Q: The target is a J domain-containing protein from Pentapetalae.

Target sequence: MAEAESEALRLKAMAESKFKGSNNNAKSALKYAKRAHRLCPHLTGVSETVAALSVLAAPDWYRALGVEPFASSSVIRRQYKKLALLLHPDKNPHVASEEAFKLLDEALD

Starting minibinder: SDEEDEEIAEEMRRDIKEDKKILKRFRKNEGSLSESEQPEMARILLRVVILEFYLEALENGGSFLEVLLEEDD

A: All structures and binding outcomes here are computer predictions, not measurements.

Q: I only have budget for variants that improve predicted binding. Does editing the binder with E35P and D72N qualify?

A: No; predicted binding falls sharply, and no reliable pose emerges. Binder Asp72 had salt bridges to target Arg77 and Lys81, which neutral asparagine cannot form. Proline might also disturb the binder's second helix at position 35, but the two effects are inseparable here.

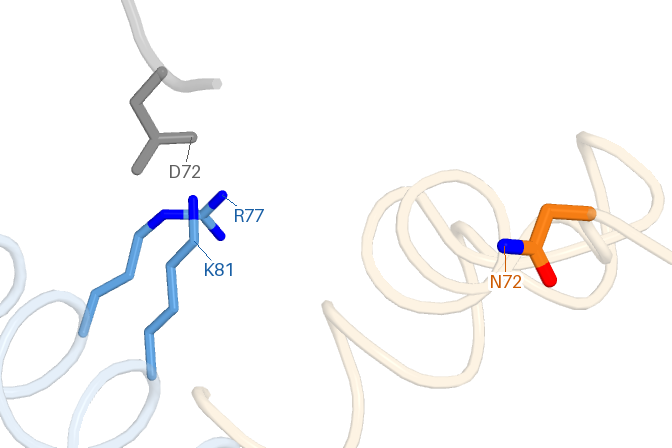
D72N overlaid on the earlier pose near target Arg77 and Lys81, with the old side chain gray, the new one orange and target residues blue. Only one of the repeated predictions is pictured each time, with dashes for its possible hydrogen bonds; the text goes by what most predictions agree on, which may be fewer bonds.

Q: True or false: R43E, I50V and D72P are predicted to weaken the binder.

A: True; predicted binding is far weaker, with no dependable pose. The edits reverse the charge of binder Arg43, which lay against target Trp61 and Ala107, shrink Ile50 beside target Tyr80 and Leu108, and remove Asp72's charge. Any could contribute.

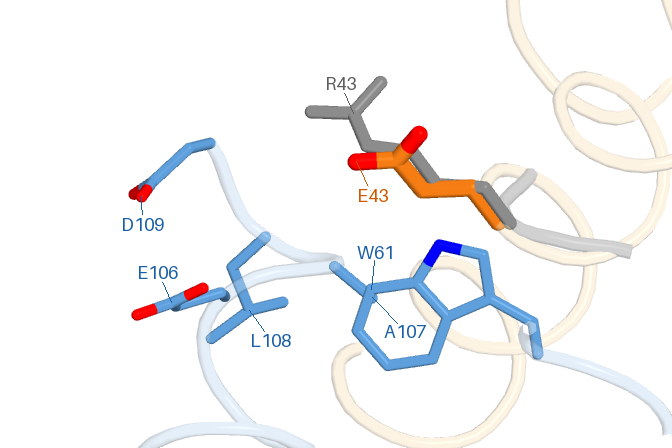
R43E overlaid on the earlier pose near target Trp61, Ala107 and Asp109.

Q: If we swap in L51I, L65Y and L68I, is the binder expected to hold on differently?

A: Yes, its predicted hold is much poorer, and its placement uncertain. Binder Leu51 met target Leu108, binder Leu65 met target His88, and binder Leu68 met target Lys81, Ala84 and Leu85. The replacements stay largely hydrophobic, so shape may matter.

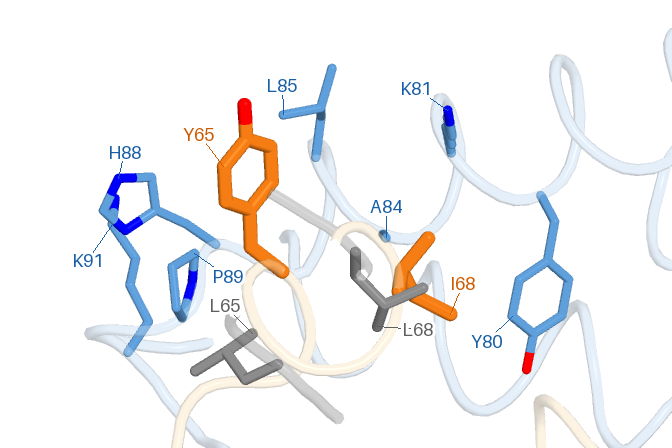
L68I and L65Y near target Lys81, Ala84, Leu85 and His88.

Q: Is Q38F expected to bind less well than the template, our best design so far?

A: Yes, far weaker binding is predicted. Binder Gln38 rested on target Phe70 and made a backbone hydrogen bond with target Tyr62. Phenylalanine could in principle do both, and without a trustworthy pose the loss goes unexplained.

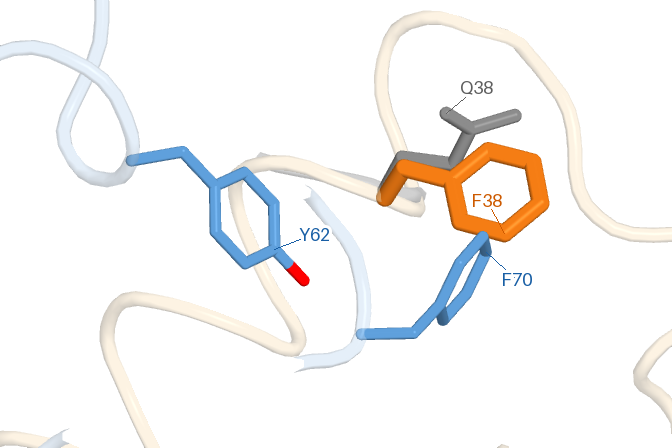
Q38F overlaid on the earlier pose beside target Tyr62 and Phe70.

Q: What is the expected outcome of Q38R, V49I and E70A?

A: Binding is predicted to diminish. Binder Arg38 keeps target Phe70 but loses the Tyr62 bond, and binder Ile49 keeps target Ile76 and Arg77 but loses Tyr80. Binder Ala70 retains the backbone bond with target Lys81, while binder Arg43 stops bonding to target Asp109. These losses may add up.

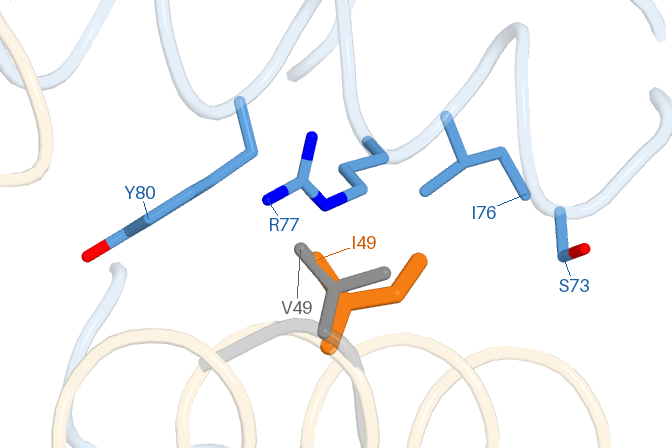
V49I among target Ile76, Arg77 and Tyr80.

Q: Do R43V, I50W and L68H earn a place in my budget?

A: They don't; computed binding plunges, leaving no credible pose. Valine cannot reproduce binder Arg43's side-chain hydrogen bonding, tryptophan may crowd target Tyr80 and Leu108, and histidine brings polarity toward target Ala84 and Leu85.

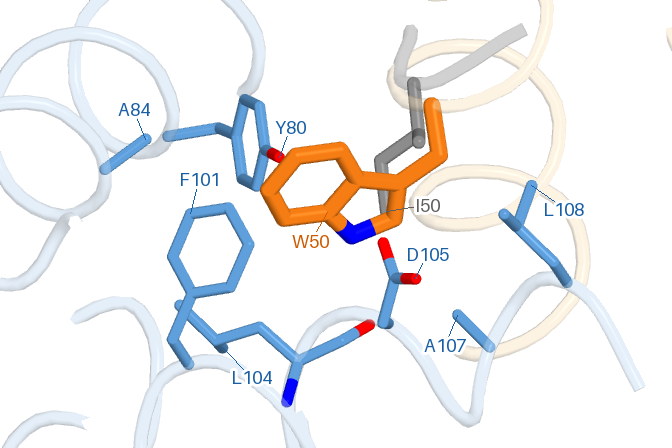
I50W overlaid on the earlier pose near target Tyr80 and Leu108.

Q: True or false: L33K and L45E are predicted to make a weaker binder.

A: True, and greatly so in the prediction, which finds no convincing pose. Binder Leu33 touched target Phe70, and binder Leu45 touched target Ser73 and Ile76. Placing charges against these largely nonpolar surfaces is plausibly costly.

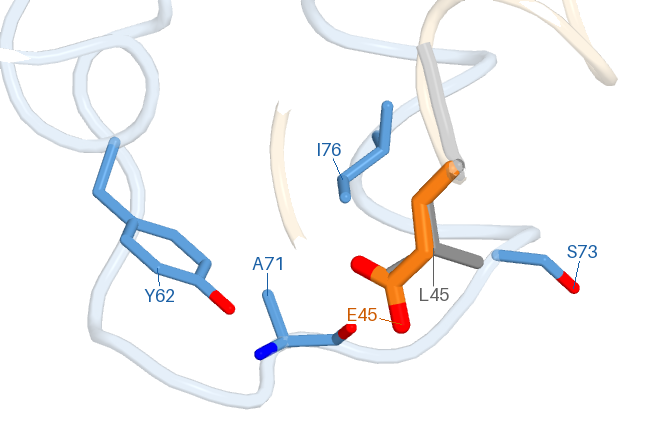
L45E overlaid on the earlier pose near target Ser73 and Ile76.

Q: Do I50M and L65Q change the binder's predicted hold?

A: Yes, the modelled hold weakens drastically, with no reliable placement. Flexible methionine replaces branched binder Ile50 against target Tyr80 and Leu108, and polar glutamine replaces binder Leu65 against target His88. Either could loosen the packing.

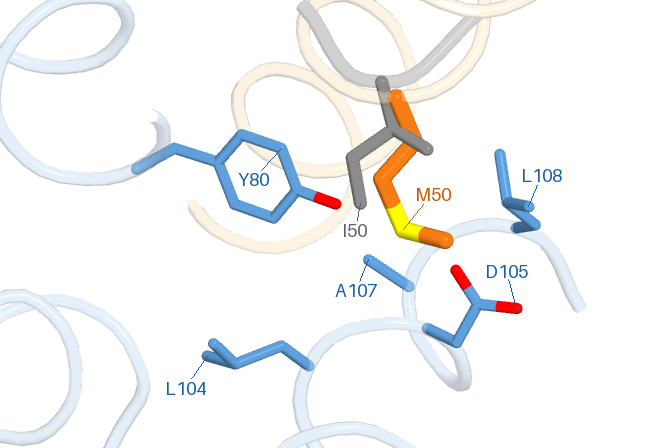
I50M overlaid on the earlier pose near target Tyr80 and Leu108.

Q: Is weaker binding expected from R43N, L51I and E70V?

A: Yes, much weaker binding is predicted, and the pose is uncertain. Asparagine may be too short to reach target Trp61 and Asp109 as binder Arg43 did. Binder positions 51 and 70, which met target Leu108 and Lys81, also change, so the cause stays open.

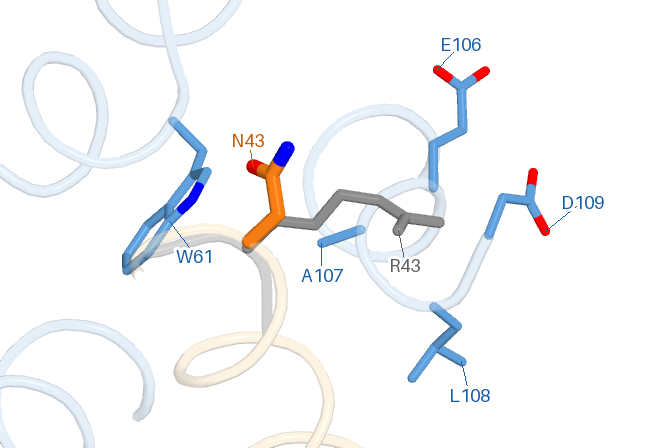
R43N near target Trp61, Ala107 and Asp109.

Q: What should we expect from F26Y, A42G and L45M?

A: Binding is predicted to improve. Binder Ala42 rested against target Tyr62, whereas Gly42 makes a backbone hydrogen bond with it, perhaps by allowing a closer approach. Binder Met45 keeps target Ile76 and trades Ser73 for Ser72. Binder position 26 makes no lasting contact either way. No edit can claim sole credit, and all three enter the template.

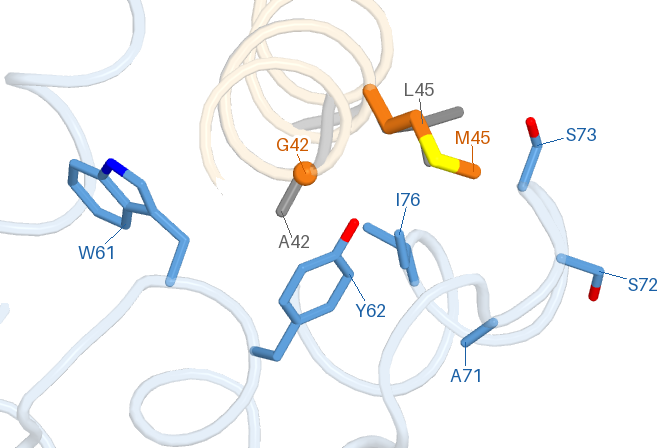
L45M and A42G near target Tyr62, Ser72, Ser73 and Ile76.

Q: Do E30Q and D72N qualify as an improvement?

A: No; predicted binding is flat, so the template stands. Binder Gln30 touches target Phe70 as glutamate did. Binder Asn72 gives up both salt bridges and only grazes target Lys81, suggesting that those bridges are dispensable in this template.

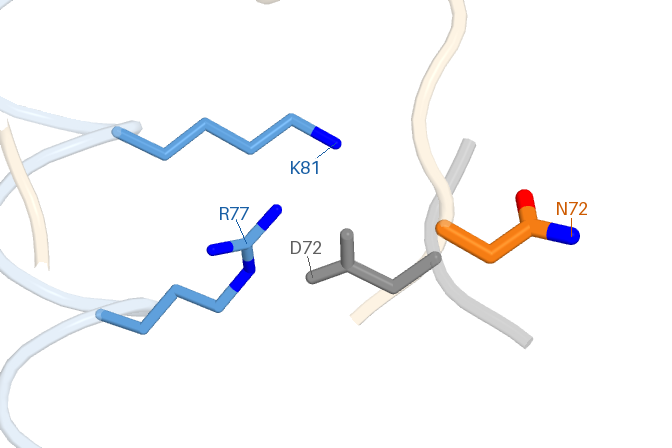
D72N beside target Arg77 and Lys81.

Q: True or false: M41A, I50M and E70D weaken predicted binding.

A: True, according to the prediction. Binder Ala41 still touches target Phe70, and binder Asp70 keeps the backbone bond with target Lys81, though binder Asp72 loses its bridge to that lysine. Binder Met50 adds target Leu104 and Asp105 to Tyr80 and Leu108, so wider contact need not mean better fit.

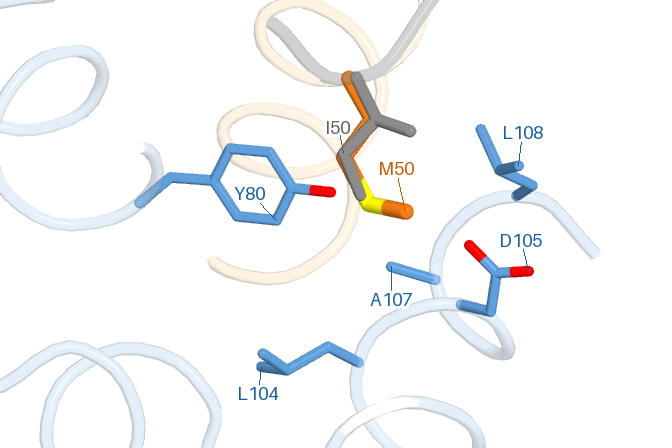
I50M among target Tyr80, Leu104, Asp105 and Leu108.

Q: With M41A alone, is the modelled hold any different?

A: Yes, it is predicted to loosen. Binder Met41 lay against target Phe70, while alanine here makes no lasting contact. This isolated edit suggests that covering the aromatic ring takes a longer side chain.

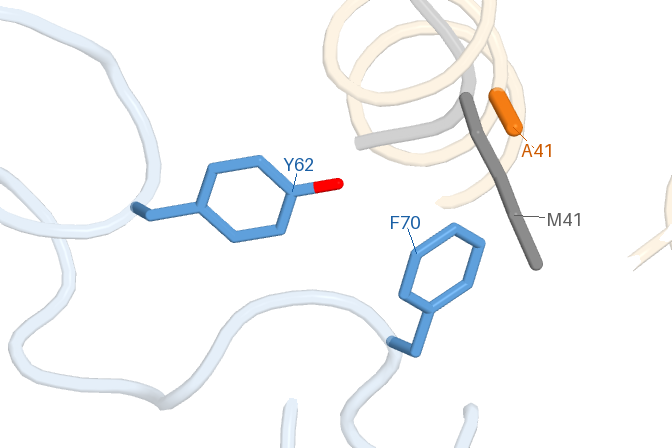
M41A near target Tyr62 and Phe70.

Q: Is a variant with E30N and I50M expected to bind less well than the template?

A: Yes, weaker binding is predicted. Binder Asn30 preserves the contact with target Phe70, and Met50 again spreads to target Leu104 and Asp105. Every variant carrying I50M has fallen behind, hinting that isoleucine's shape fits better, though the edit never appears alone.

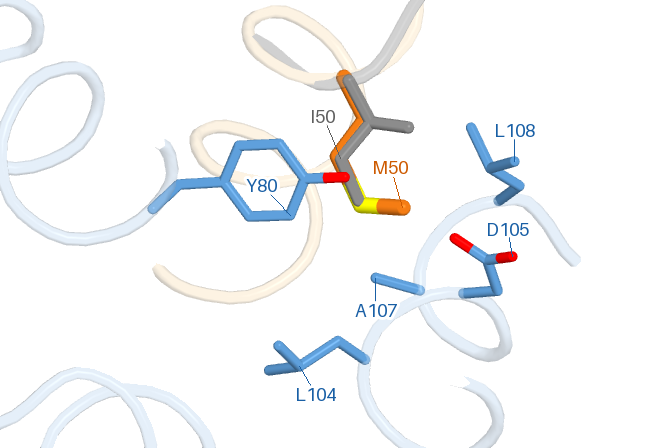
I50M near target Tyr80, Leu104, Asp105 and Leu108.

Q: What is the expected outcome of Y54K?

A: Stronger binding is predicted. Binder Tyr54 hydrogen-bonded to target Asp105 and touched Leu108. Lysine keeps the Leu108 contact and forms a salt bridge with Asp105. A carbon chain with a positive tip seems to suit these hydrophobic and acidic neighbours, and Y54K joins the template.

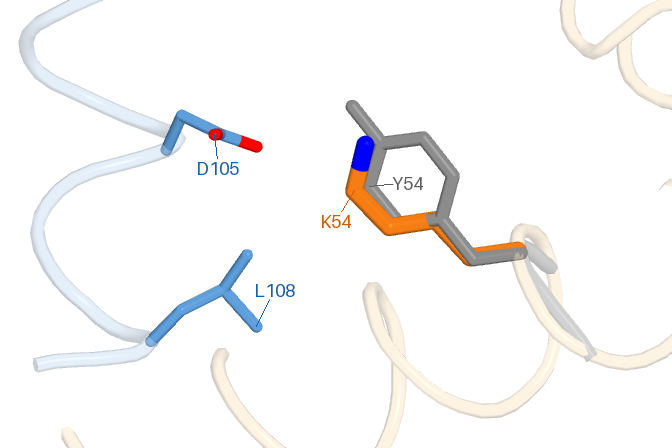
Y54K beside target Asp105 and Leu108.

Q: Are S36A and P39N worth my budget?

A: They are; predicted binding rises. Binder Pro39 only brushed target Trp61 and Tyr62, whereas Asn39 meets target Asp60 and hydrogen-bonds to Trp61's backbone. Binder position 36 stays out of steady contact, though alanine may stabilize the helix. The pair gains even though binder Lys54 loses its salt bridge, and both edits are carried forward.

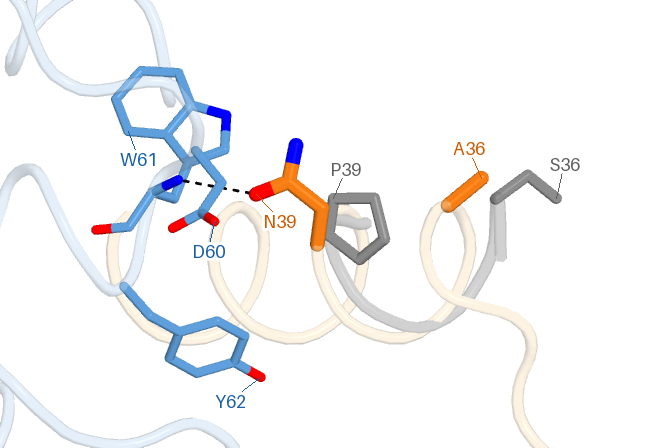
P39N and S36A with target Asp60, Trp61 and Tyr62.

Q: True or false: E30D, G42W and L46I are expected to make the binder weaker.

A: True; computed binding declines. Binder Trp42 touches target Tyr62 and Pro69 but forfeits glycine's backbone bond. Binder Ile46 keeps target Trp61, Leu65 and Ala107 but loses Tyr80. Binder Asp30 hardly reaches target Phe70, binder Leu33 leaves it, and binder Gln38 loses its bond with target Tyr62. Tryptophan's bulk may push this region apart.

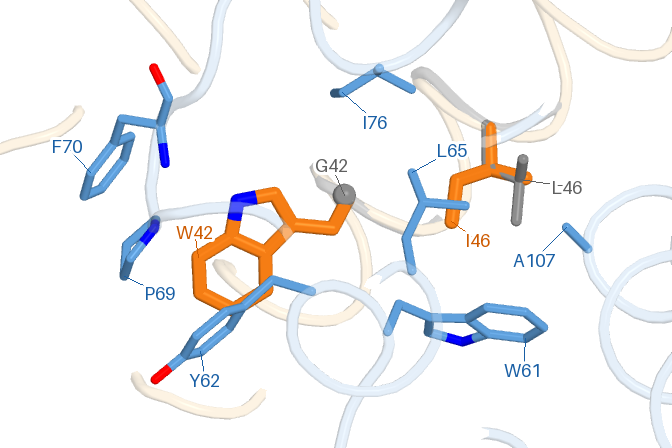
L46I and G42W near target Trp61, Tyr62, Leu65 and Pro69.

Q: If we swap in Q38F and L69K, does the modelled hold change?

A: Not really; the prediction is about level. Binder Phe38 keeps the backbone bond and lies against target Tyr62, Pro69 and Phe70. Binder Lys69 trades contact with target Leu85 for a position near like-charged Lys91. Binder Leu33 and Leu68 lose target Phe70 and Ala84, respectively. Gains and losses may cancel, and Q38F's earlier collapse apparently depended on context. Neither edit is kept.

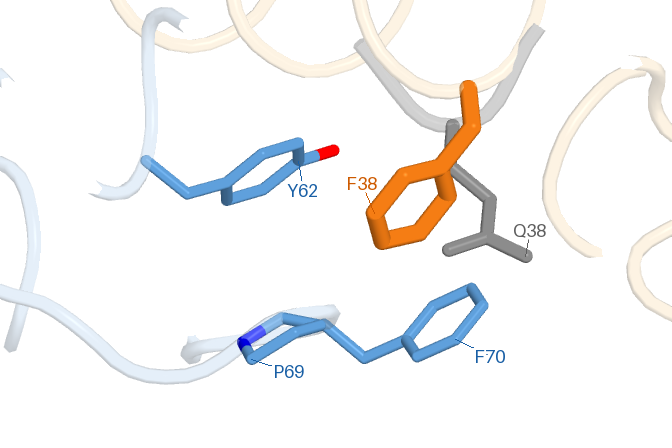
Q38F beside target Tyr62, Pro69 and Phe70.

Q: Is weaker binding expected with E6A and E70L?

A: No, comparable binding is predicted, and the template stays. Binder position 6 has no lasting target contact. Binder Leu70 keeps glutamate's bond with target Lys81, presumably because it runs through the backbone.

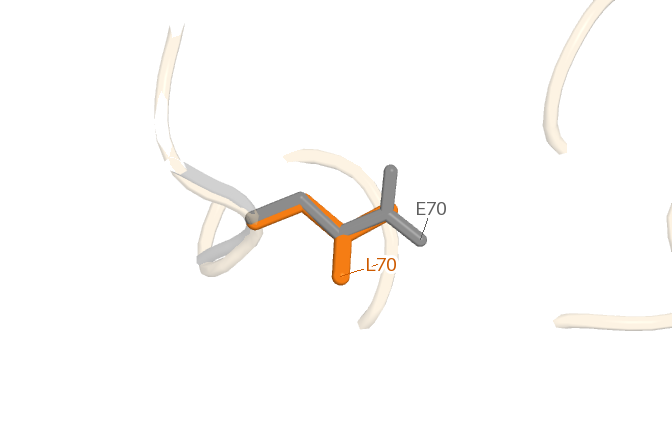
E70L, with no target residue close enough to draw.

Q: Which design is best overall?

A: The template carrying F26Y, S36A, P39N, A42G, L45M and Y54K, which has a confidently modelled interface and is predicted to bind far better than the start.

Final sequence: SDEEDEEIAEEMRRDIKEDKKILKRYRKNEGSLSEAEQNEMGRIMLRVVILEFKLEALENGGSFLEVLLEEDD

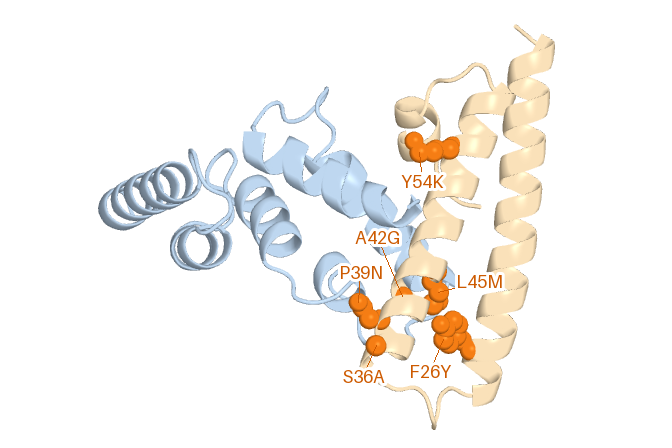
The final complex, with the target pale blue, the binder pale orange and side chains differing from the start as orange spheres.

Q: What does this target want from a binder?

A: The predictions favor a largely hydrophobic face on the binder's second helix: Met45, Leu46, Val49, Ile50, Leu51 and Phe53 together cover target Trp61, Ile76, Tyr80 and Leu108. A long side chain like binder Met41 suits target Phe70, and third-helix leucines at binder positions 65, 68 and 69 cover target Ala84, Leu85 and His88.

They also favor tiny Gly42 in the binder beside target Tyr62, hydrogen-bonding Asn39 and Arg43 toward the backbone of target Trp61 and Asp109, and Lys54 near target Leu108, although its salt bridge does not persist. Binder positions 30, 70 and 72 look more tolerant.

They disfavor trimming binder Met41 and, less certainly because those edits came in groups, replacing Arg43 or Ile50, adding bulk at 42, or putting charge at 33 and 45.